# A nanobody against ParE, one step at a time

Picture a leucine on a helix of the target, with side chains from two nanobody loops gathered around it. It belongs to the plasmid stabilization system protein ParE from Gracilimonas, and it sits at the heart of our site.

Here is the target: MDDHNFSVRLTEESKENYQQIKTYLISEFGVQVFNFFSEKFLGSLSLISVNPHLFPVFDKAKNIHKAVIRKEVSIFYEINEKENEVIILSIFDNRKDTPDF

And here is the starting nanobody: QVQLQESGGGLVQAGGSLRLTCALSERSSSIRRLGWFRQPPGKEREFVASLLLVLGETHYTDSVKGRFTISRDNAENTLYLQMNSLKTEDTAVYYCAADTNFYSGPSGDFAYWGQGTQVTVSS

Backbone model:
């Protein structure tokens, strides 16, 4: 087993973002649609954890990266190389305004 | 490599409670999911509960919902299964498990397993 993976942590804001998406998807489309989203989200976390630099830099000054899930949802994160940690800053529905960091 | 050790099993009367404990050797930053499985006498091992560490989300098989609670102590690197309102059909060898993938389905494969602890529920 390759042990080069970064740890992954969500900020309180990104946890709230995830819960808002979960509530929206379940209420509008049902739990199966949410389960599919959740699978894709966790898959993206897996990719980020193996290679945090895979996805492009979104804000060079703040060292924020952006990963996009199926065109609808973006994951904004930063990399703490010293601690071997990825910090998920926000999870954003692309049909809304860009988040303020 | 992660090593897992269960404890807390035993004989209990129906309606009673037990708390199973799983000690993990050393915390690896690559462990993403923790879980409990059980193997009833003469049956295949079945999923009981899981915990996704990054979100703190839990999943339970239908037969244990409302009665069992999976939880974790970060400081002690320990996984728990609180089992309340035990029934005779809960009799099984219980296994704790850990995995490095964020998702493999609710009852997906786990990479690391303990040796098991016997839980026997008498009527």
């Amino acid at each position: 087993m390759d042990d080069h993976n970064f740890s992954v942590r969500l900020t309180e804001e990104s946890k709230e973002n995830y819960q808002q998406i979960k509530t929206y998807l379940i209420s509008e489309f049902g739990v199966q649609v949410f389960n599919f989203f959740s699978e894709k989200f966790l898959g993206s976390l897996s990719l980020i954890s193996v290679n945090p630099h895979l996805f492009p830099v979104f804000d060079k000054a703040k060292n924020i990266h952006k990963a996009v899930i199926r065109k609808e949802v973006s994951i904004f994160y930063e990399i703490n190389e010293k601690e071997n940690e990825v910090i998920i800053l926000s999870i954003f529905d692309n049909r809304k305004d860009t988040p303020d960091f | 490599q992660v090593q897992l050790q269960e404890s807390g099993g035993g004989l209990v009367q129906a309606g009673g409670s037990l708390r199973l404990t799983c000690a993990l050797s050393e915390r690896s930053s690559s462990i993403r999911r923790l879980g409990w499985f059980r193997q009833p006498p003469g049956k295949e091992r079945e999923f009981v509960a899981s915990l996704l560490l990054v979100l703190g989300e839990t999943h339970y098989t239908d037969s244990v919902k409302g009665r069992f609670t999976i939880s974790r102590d970060n400081a002690e690197n320990t996984l728990y299964l609180q089992m309340n309102s035990l029934k005779t059909e809960d009799t099984a060898v219980y296994y704790c498990a850990a995995d490095t993938n964020f998702y493999s389905g609710p009852s997906g494969d786990f990479a690391y397993w303990g040796q098991g602890t016997q839980v026997t529920v008498s009527s």

Residues are numbered sequentially along each chain, without an antibody numbering scheme. Every structure and outcome here comes from computation, with no experiment behind it.

That leucine is Leu42. The binder meets it with Leu52 from CDR2 and with Phe102 and Tyr103 from CDR3. Nearby, the binder's Val54 rests against the target's Val8 and Leu45, and its Leu55 against Tyr18 and Phe41. The binder's Arg32 and Glu57 supply polar contacts.

Each step mutates the current lead, initially this starting design.

## S30I

We begin in CDR1, where Ser30 grazes the target's Asp3. When you put S30I into the binder, predicted affinity rises. Isoleucine settles against the target's Asn5, probably covering loop surface that serine cannot reach. Although Glu57 and Tyr103 lose some packing, this becomes the current lead.

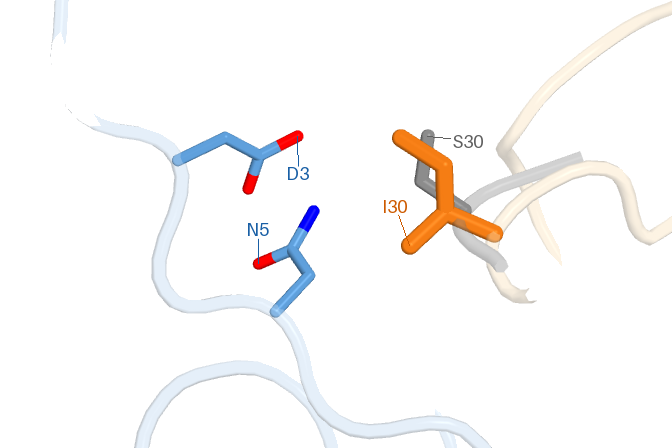
S30I, with the old side chain in gray, the new one in orange, and the target's Asp3 and Asn5 in blue. Here and below, any dashes link polar atoms that lie close in one sampled model; the description keeps to bonds found in a majority of the models.

## Y103L

In the current lead, Tyr103 of CDR3 only brushes the target's Leu42. What Y103L does to predicted binding is reduce it sharply. No reliable pose emerges, and so light a contact hardly explains the loss. We keep the tyrosine.

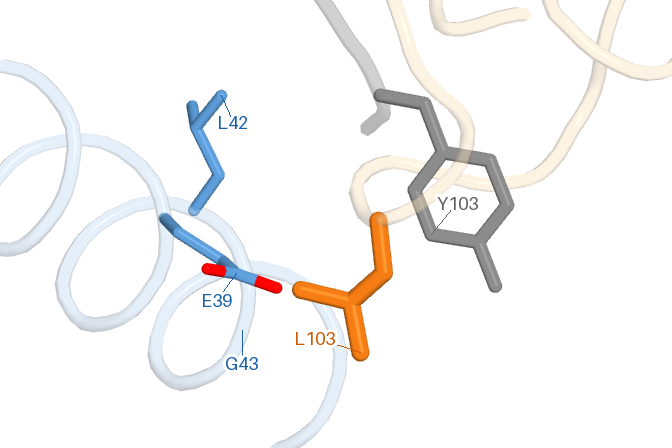
Y103L beside the target's Glu39, Leu42 and Gly43.

## S29D

Ser29, in CDR1, lightly touches Ser7 on the target's strand. Engineered into the current lead, S29D leaves predicted binding about where it was. Aspartate lies closer against Ser7, and the binder's Tyr103 regains the target's Glu39. Added contact evidently need not bring a gain, and the lead stands.

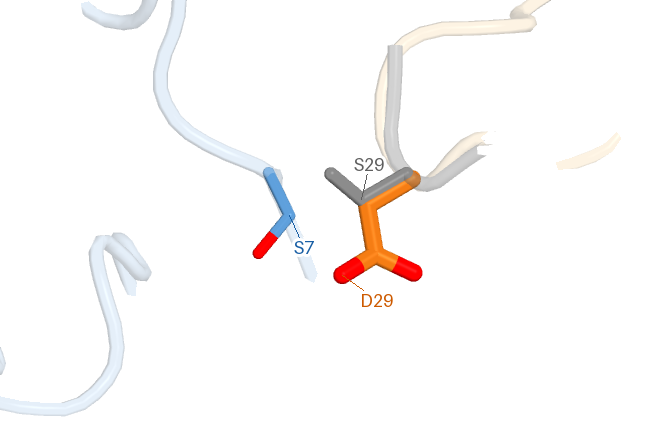
S29D next to the target's Ser7.

## R32Q

Arg32, also in CDR1, hydrogen-bonds to the backbone of the target's Phe6. The R32Q variant looks, in the model, like a worse binder than the current lead. Glutamine merely skims the target's Val8, and new contact between Phe102 and the target's Ser49 does not compensate. Arginine stays, presumably because that backbone bond needs its reach.

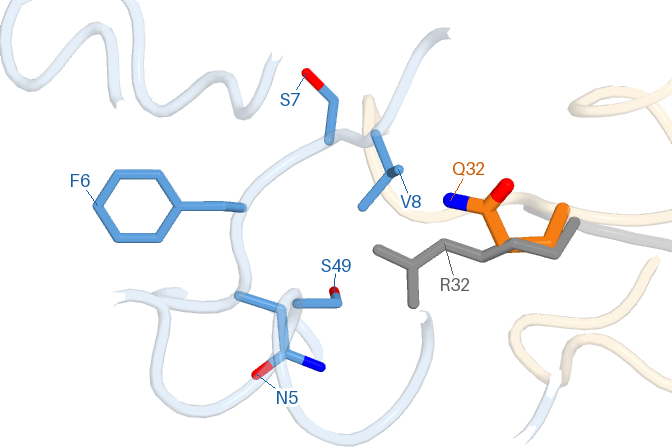
R32Q among the target's Asn5, Phe6, Ser7, Val8 and Ser49.

## F102Y

Now to Phe102 in CDR3, nestled among the target's Val8, Leu42, Leu45 and Ser46. Consider F102Y: relative to the current lead, predicted affinity is lowered. Tyrosine keeps the same neighbors, and Tyr103 even gains a hydrogen bond to the target's Glu39. The likely cost is burying a hydroxyl in a largely greasy patch, so we keep phenylalanine.

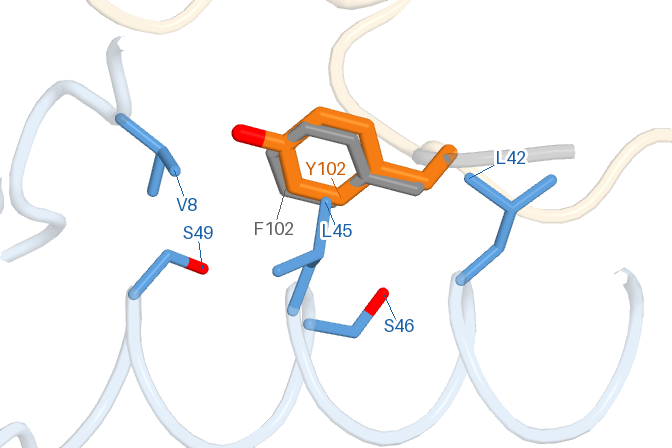
F102Y with the target's Val8, Leu42, Leu45, Ser46 and Ser49.

## I30M and F102W

Here two mutations come together. Ile30 lies against the target's Asn5, and Phe102 occupies the patch we just visited. So, this variant versus the current lead: it is predicted to bind far more weakly, with no trustworthy pose. Tryptophan may be too bulky, but methionine could also be responsible. Neither is kept.

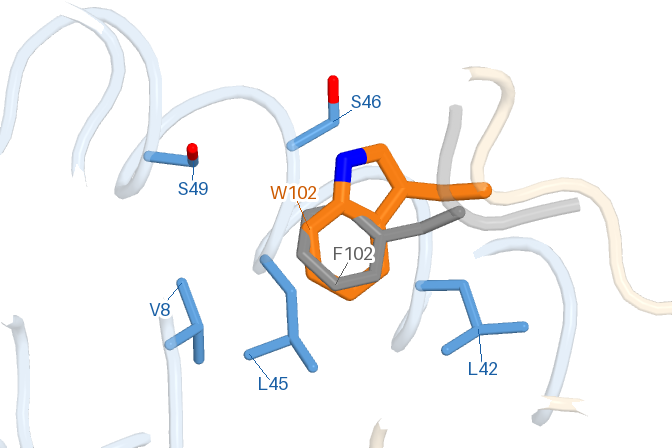
F102W with the target's Val8, Leu42, Leu45, Ser46 and Ser49.

## E57Q

Over in CDR2, Glu57 now makes only glancing contact with the target's Tyr18 and Lys22. When you put E57Q into the binder, predicted affinity falls steeply, and the docking becomes uncertain. Glutamine has nearly the same shape without the charge, which suggests that attraction to Lys22 matters even without close contact. Glutamate stays.

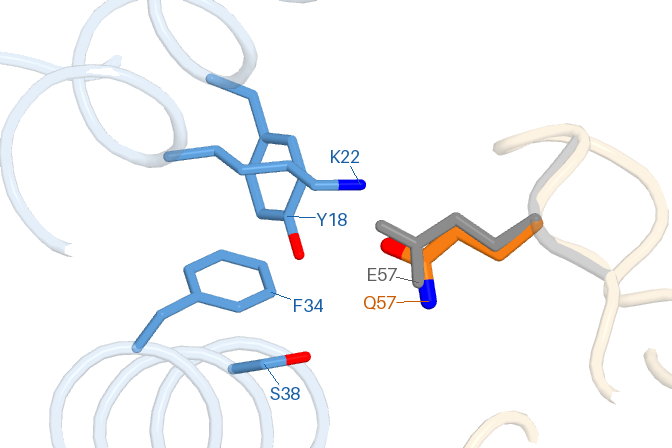
E57Q laid onto the earlier design's pose, near the target's Tyr18, Lys22, Phe34 and Ser38.

## S29Y

Back to Ser29 and its faint contact with the target's Ser7. What S29Y does to predicted binding is weaken it severely. There is no dependable pose to inspect. Since aspartate was tolerated, perhaps a large ring crowds this edge or disturbs CDR1. We set it aside.

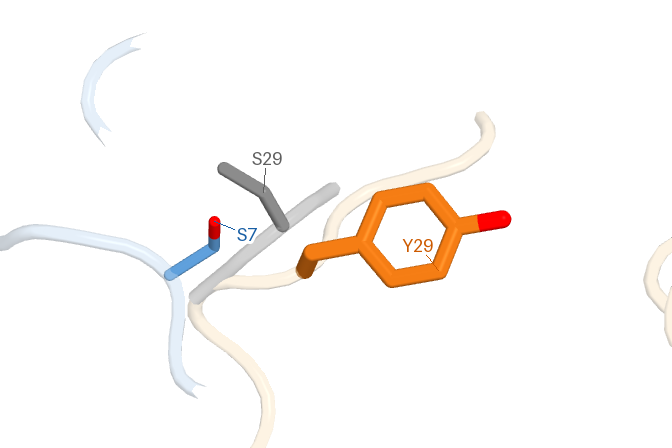
S29Y laid onto the earlier design's pose, beside the target's Ser7.

## E57D and Y103N

Glu57 sits at the fringe of the target's Tyr18 and Lys22, and Tyr103 at the fringe of its Leu42. Engineered into the current lead, E57D and Y103N together loosen predicted binding. Aspartate forms a salt bridge with Lys22 and asparagine meets the target's Gly43, but the binder's Val54 loses the target's Leu45. That lost hydrophobic contact may outweigh the gains. We cannot separate the mutations, and keep neither.

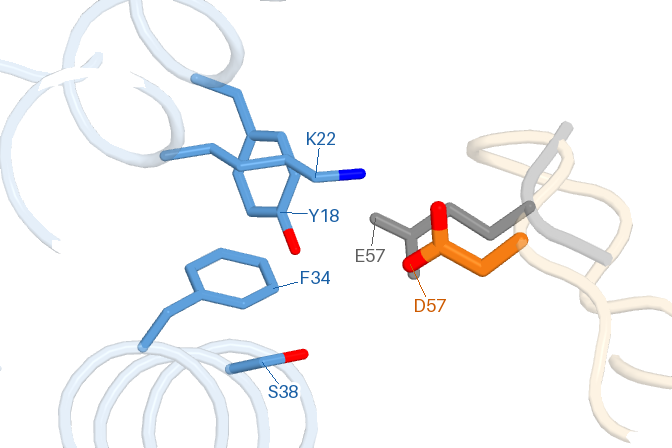
E57D near the target's Tyr18, Lys22, Phe34 and Ser38.

## F102H

We return to Phe102, set against the target's Val8, Leu42, Leu45 and Ser46. The F102H variant is predicted to be a much worse binder than the current lead, and cannot be placed with confidence. Histidine is smaller and more polar. As with tyrosine, the patch seems to dislike a polar ring, and phenylalanine remains.

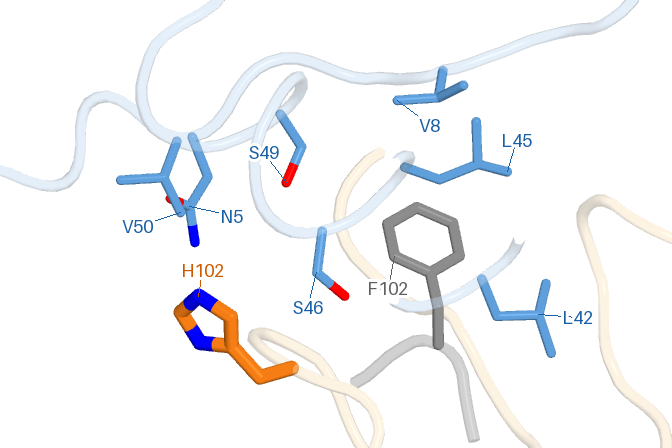
F102H laid onto the earlier design's pose, among target residues including Val8, Leu42, Leu45 and Ser46.

## V54M

Val54, in CDR2, rests against the target's Val8 and Leu45. Consider V54M: computed affinity is greatly lowered. Methionine keeps both neighbors and reaches the target's Leu10, while Tyr103 picks up Glu39. Yet Ile30 comes away from the target's Asn5. The longer side chain may disturb how the binder seats, so valine stays.

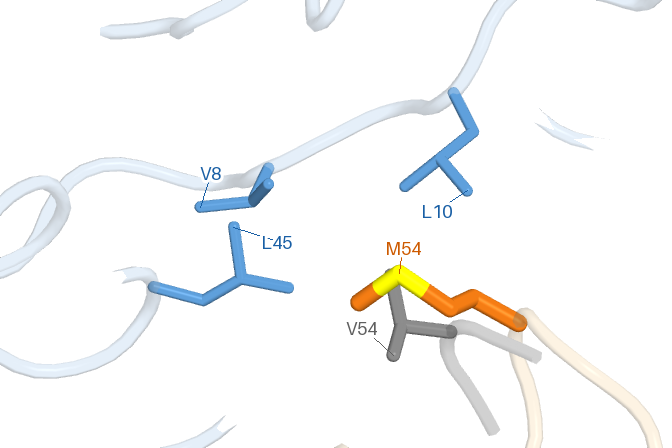
V54M with the target's Val8, Leu10 and Leu45.

## S104N

Ser104, in CDR3, just grazes the target's Leu42. So, S104N versus the current lead: they are predicted to bind about the same. Asparagine makes no lasting contact with the target, suggesting that serine's touch contributes little. The lead is unchanged.

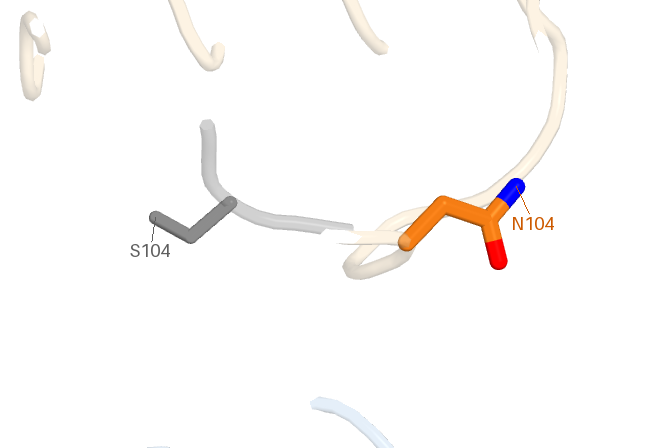
S104N, with the old binder laid onto the new pose and no target residue close enough to draw.

## G56E

Gly56, in CDR2, has no stable partner on the target. When you put G56E into the binder, predicted affinity rises. Glutamate reaches out to form a salt bridge with Lys15 on a target helix. The likely benefit is a new charge pair that costs no existing contact. This becomes the current lead.

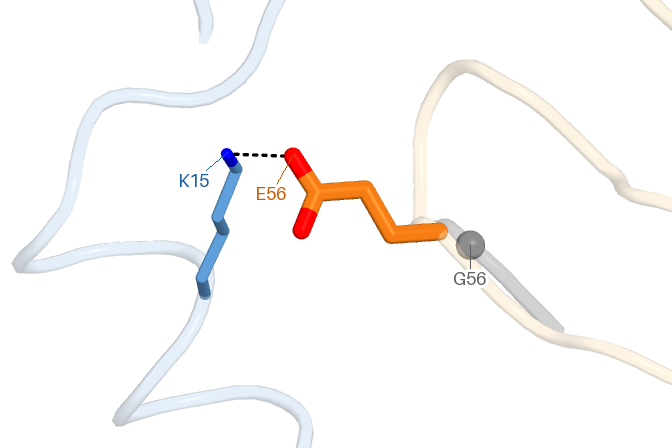
G56E and the target's Lys15.

## I30S

Ile30 still lies against the target's Asn5, and I30S restores the starting residue. What this does to predicted binding is reduce it. Serine holds no steady contact, and the loss is not offset by Arg32 bonding to the target's Ser49 or Tyr103 meeting Glu39. That supports our reading of isoleucine's packing, and we keep it.

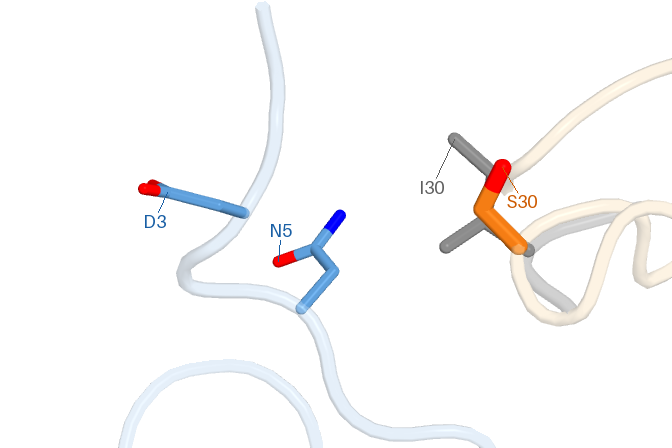
I30S near the target's Asp3 and Asn5.

## T100N

Thr100, in CDR3, makes no sustained contact with the target. Engineered into the current lead, T100N essentially preserves predicted binding. Asparagine finds no partner either, as you might expect for a polar swap away from the interface. The lead stays as it is.

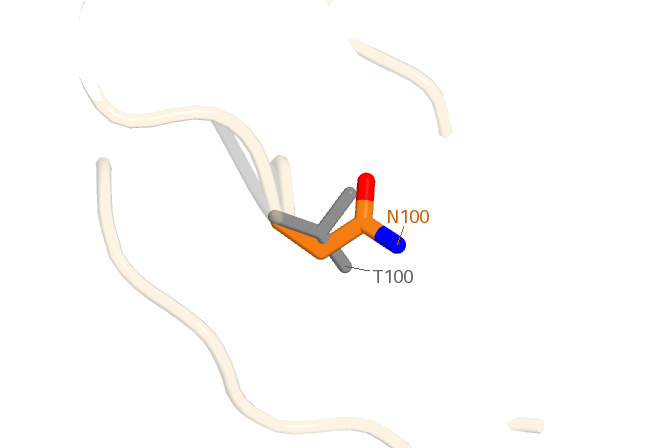
T100N, with no target residue close enough to draw.

## S29Q and R32F

Both mutations fall in CDR1, where Ser29 skims the target's Ser7 and Arg32 bonds to the Phe6 backbone. This variant looks, computationally, like a far worse binder than the current lead, with no credible pose. Phenylalanine's side chain cannot donate that hydrogen bond, a plausible cause, though glutamine may contribute too. Both are dropped.

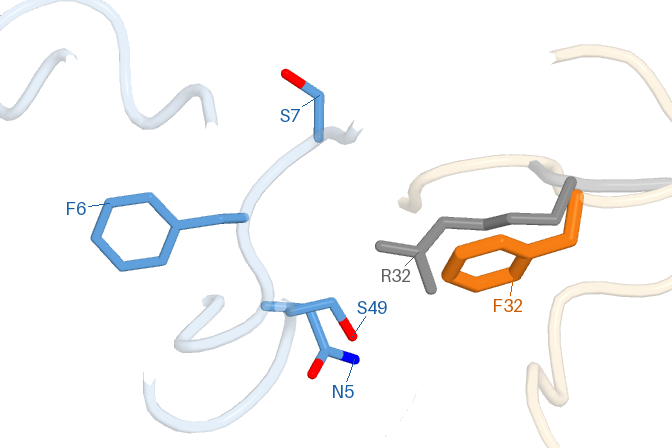
R32F laid onto the earlier design's pose, near the target's Asn5, Phe6, Ser7 and Ser49.

## T100N and Y103L

In the current lead, neither Thr100 nor Tyr103 touches the target consistently. Consider T100N with Y103L: predicted affinity is raised. Leucine lies against the target's Glu39 and Leu42, Arg32 regains its hydrogen bond to Ser49, and Asn100 remains out of contact.

Remember that T100N alone was neutral, and Y103L alone fared very badly before Glu56 arrived. Leucine's fit may depend on Asn100 shaping the loop, on Glu56 steadying the complex, or on both. The contacts cannot tell us. The pair goes forward in the current lead.

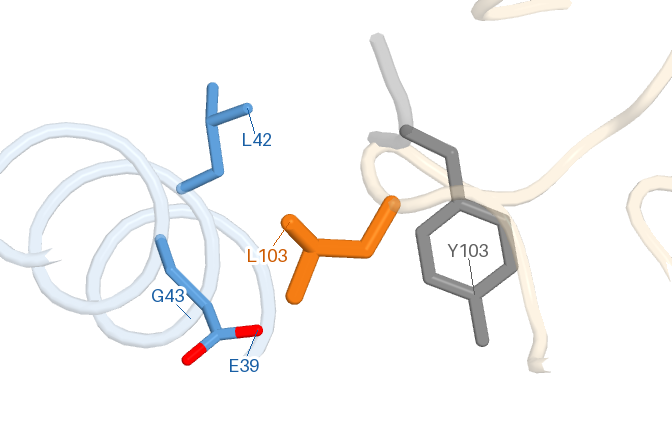
Y103L beside the target's Glu39, Leu42 and Gly43.

## E57I

Glu57 now hydrogen-bonds to the target's Tyr18. So, E57I versus the current lead: the variant is expected to bind much more weakly, and its placement is unreliable. Isoleucine offers neither a hydrogen-bond acceptor nor a charge. Together with the glutamine result, this points to a need for the carboxylate, which we retain.

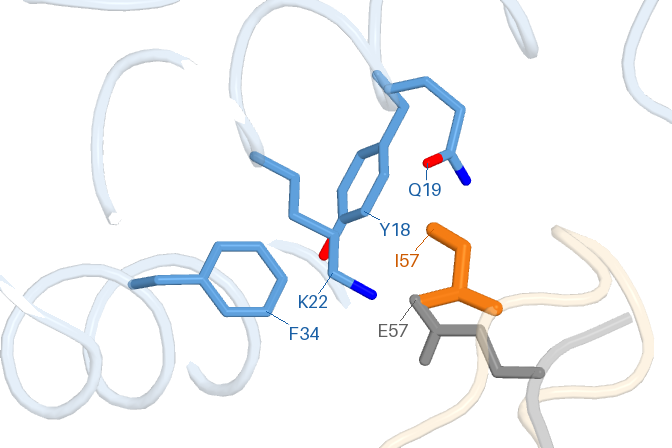
E57I near the target's Tyr18, Gln19, Lys22 and Phe34.

## R32I

Arg32 bonds to both the target's Phe6 backbone and its Ser49. When you put R32I into the binder, predicted affinity falls heavily. Isoleucine finds no lasting contact, the pose shifts, and Leu103 loses the target's Leu42. Arginine seems to hold the whole binder in register, and it stays.

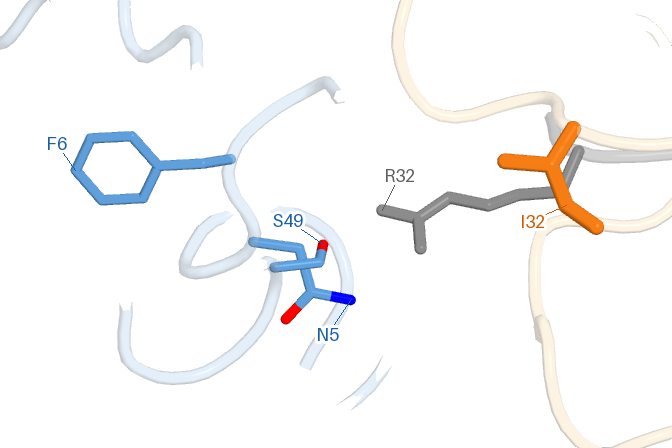
R32I near the target's Asn5, Phe6 and Ser49.

## What this target wants

The best design carries S30I, G56E, T100N and Y103L. It is predicted to bind far better than the start, with a confidently modelled interface.

Here is its sequence: QVQLQESGGGLVQAGGSLRLTCALSERSSIIRRLGWFRQPPGKEREFVASLLLVLEETHYTDSVKGRFTISRDNAENTLYLQMNSLKTEDTAVYYCAADNNFLSGPSGDFAYWGQGTQVTVSS

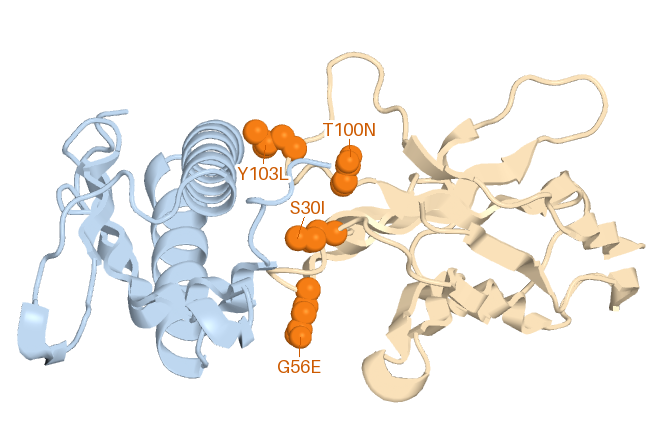
The final complex, with the target in pale blue, the binder in pale orange, and side chains that differ from the start as orange spheres.

At the center, the predictions favor closely fitted hydrophobic side chains: the binder's Phe102 and Val54 over the target's Val8 and Leu45, with Phe102 also covering Leu42. Binder residues Leu52 and Leu55 extend that surface, though neither was varied. Leu103 joins them, but is favored only in the design that also has Asn100 and Glu56.

Around that center, they favor Arg32 for its reach to the target's Phe6 backbone and Ser49, and Ile30 against Asn5 and Phe6. In CDR2 they favor acids: Glu56 for the target's Lys15, and Glu57 beside Tyr18 and Lys22.

They argue against polar rings at binder position 102, a longer side chain at 54, a large ring at 29, removing the charge at 57, and replacing Arg32. Extra contacts alone are a poor guide, and a mutation's predicted effect can depend on the residues that accompany it.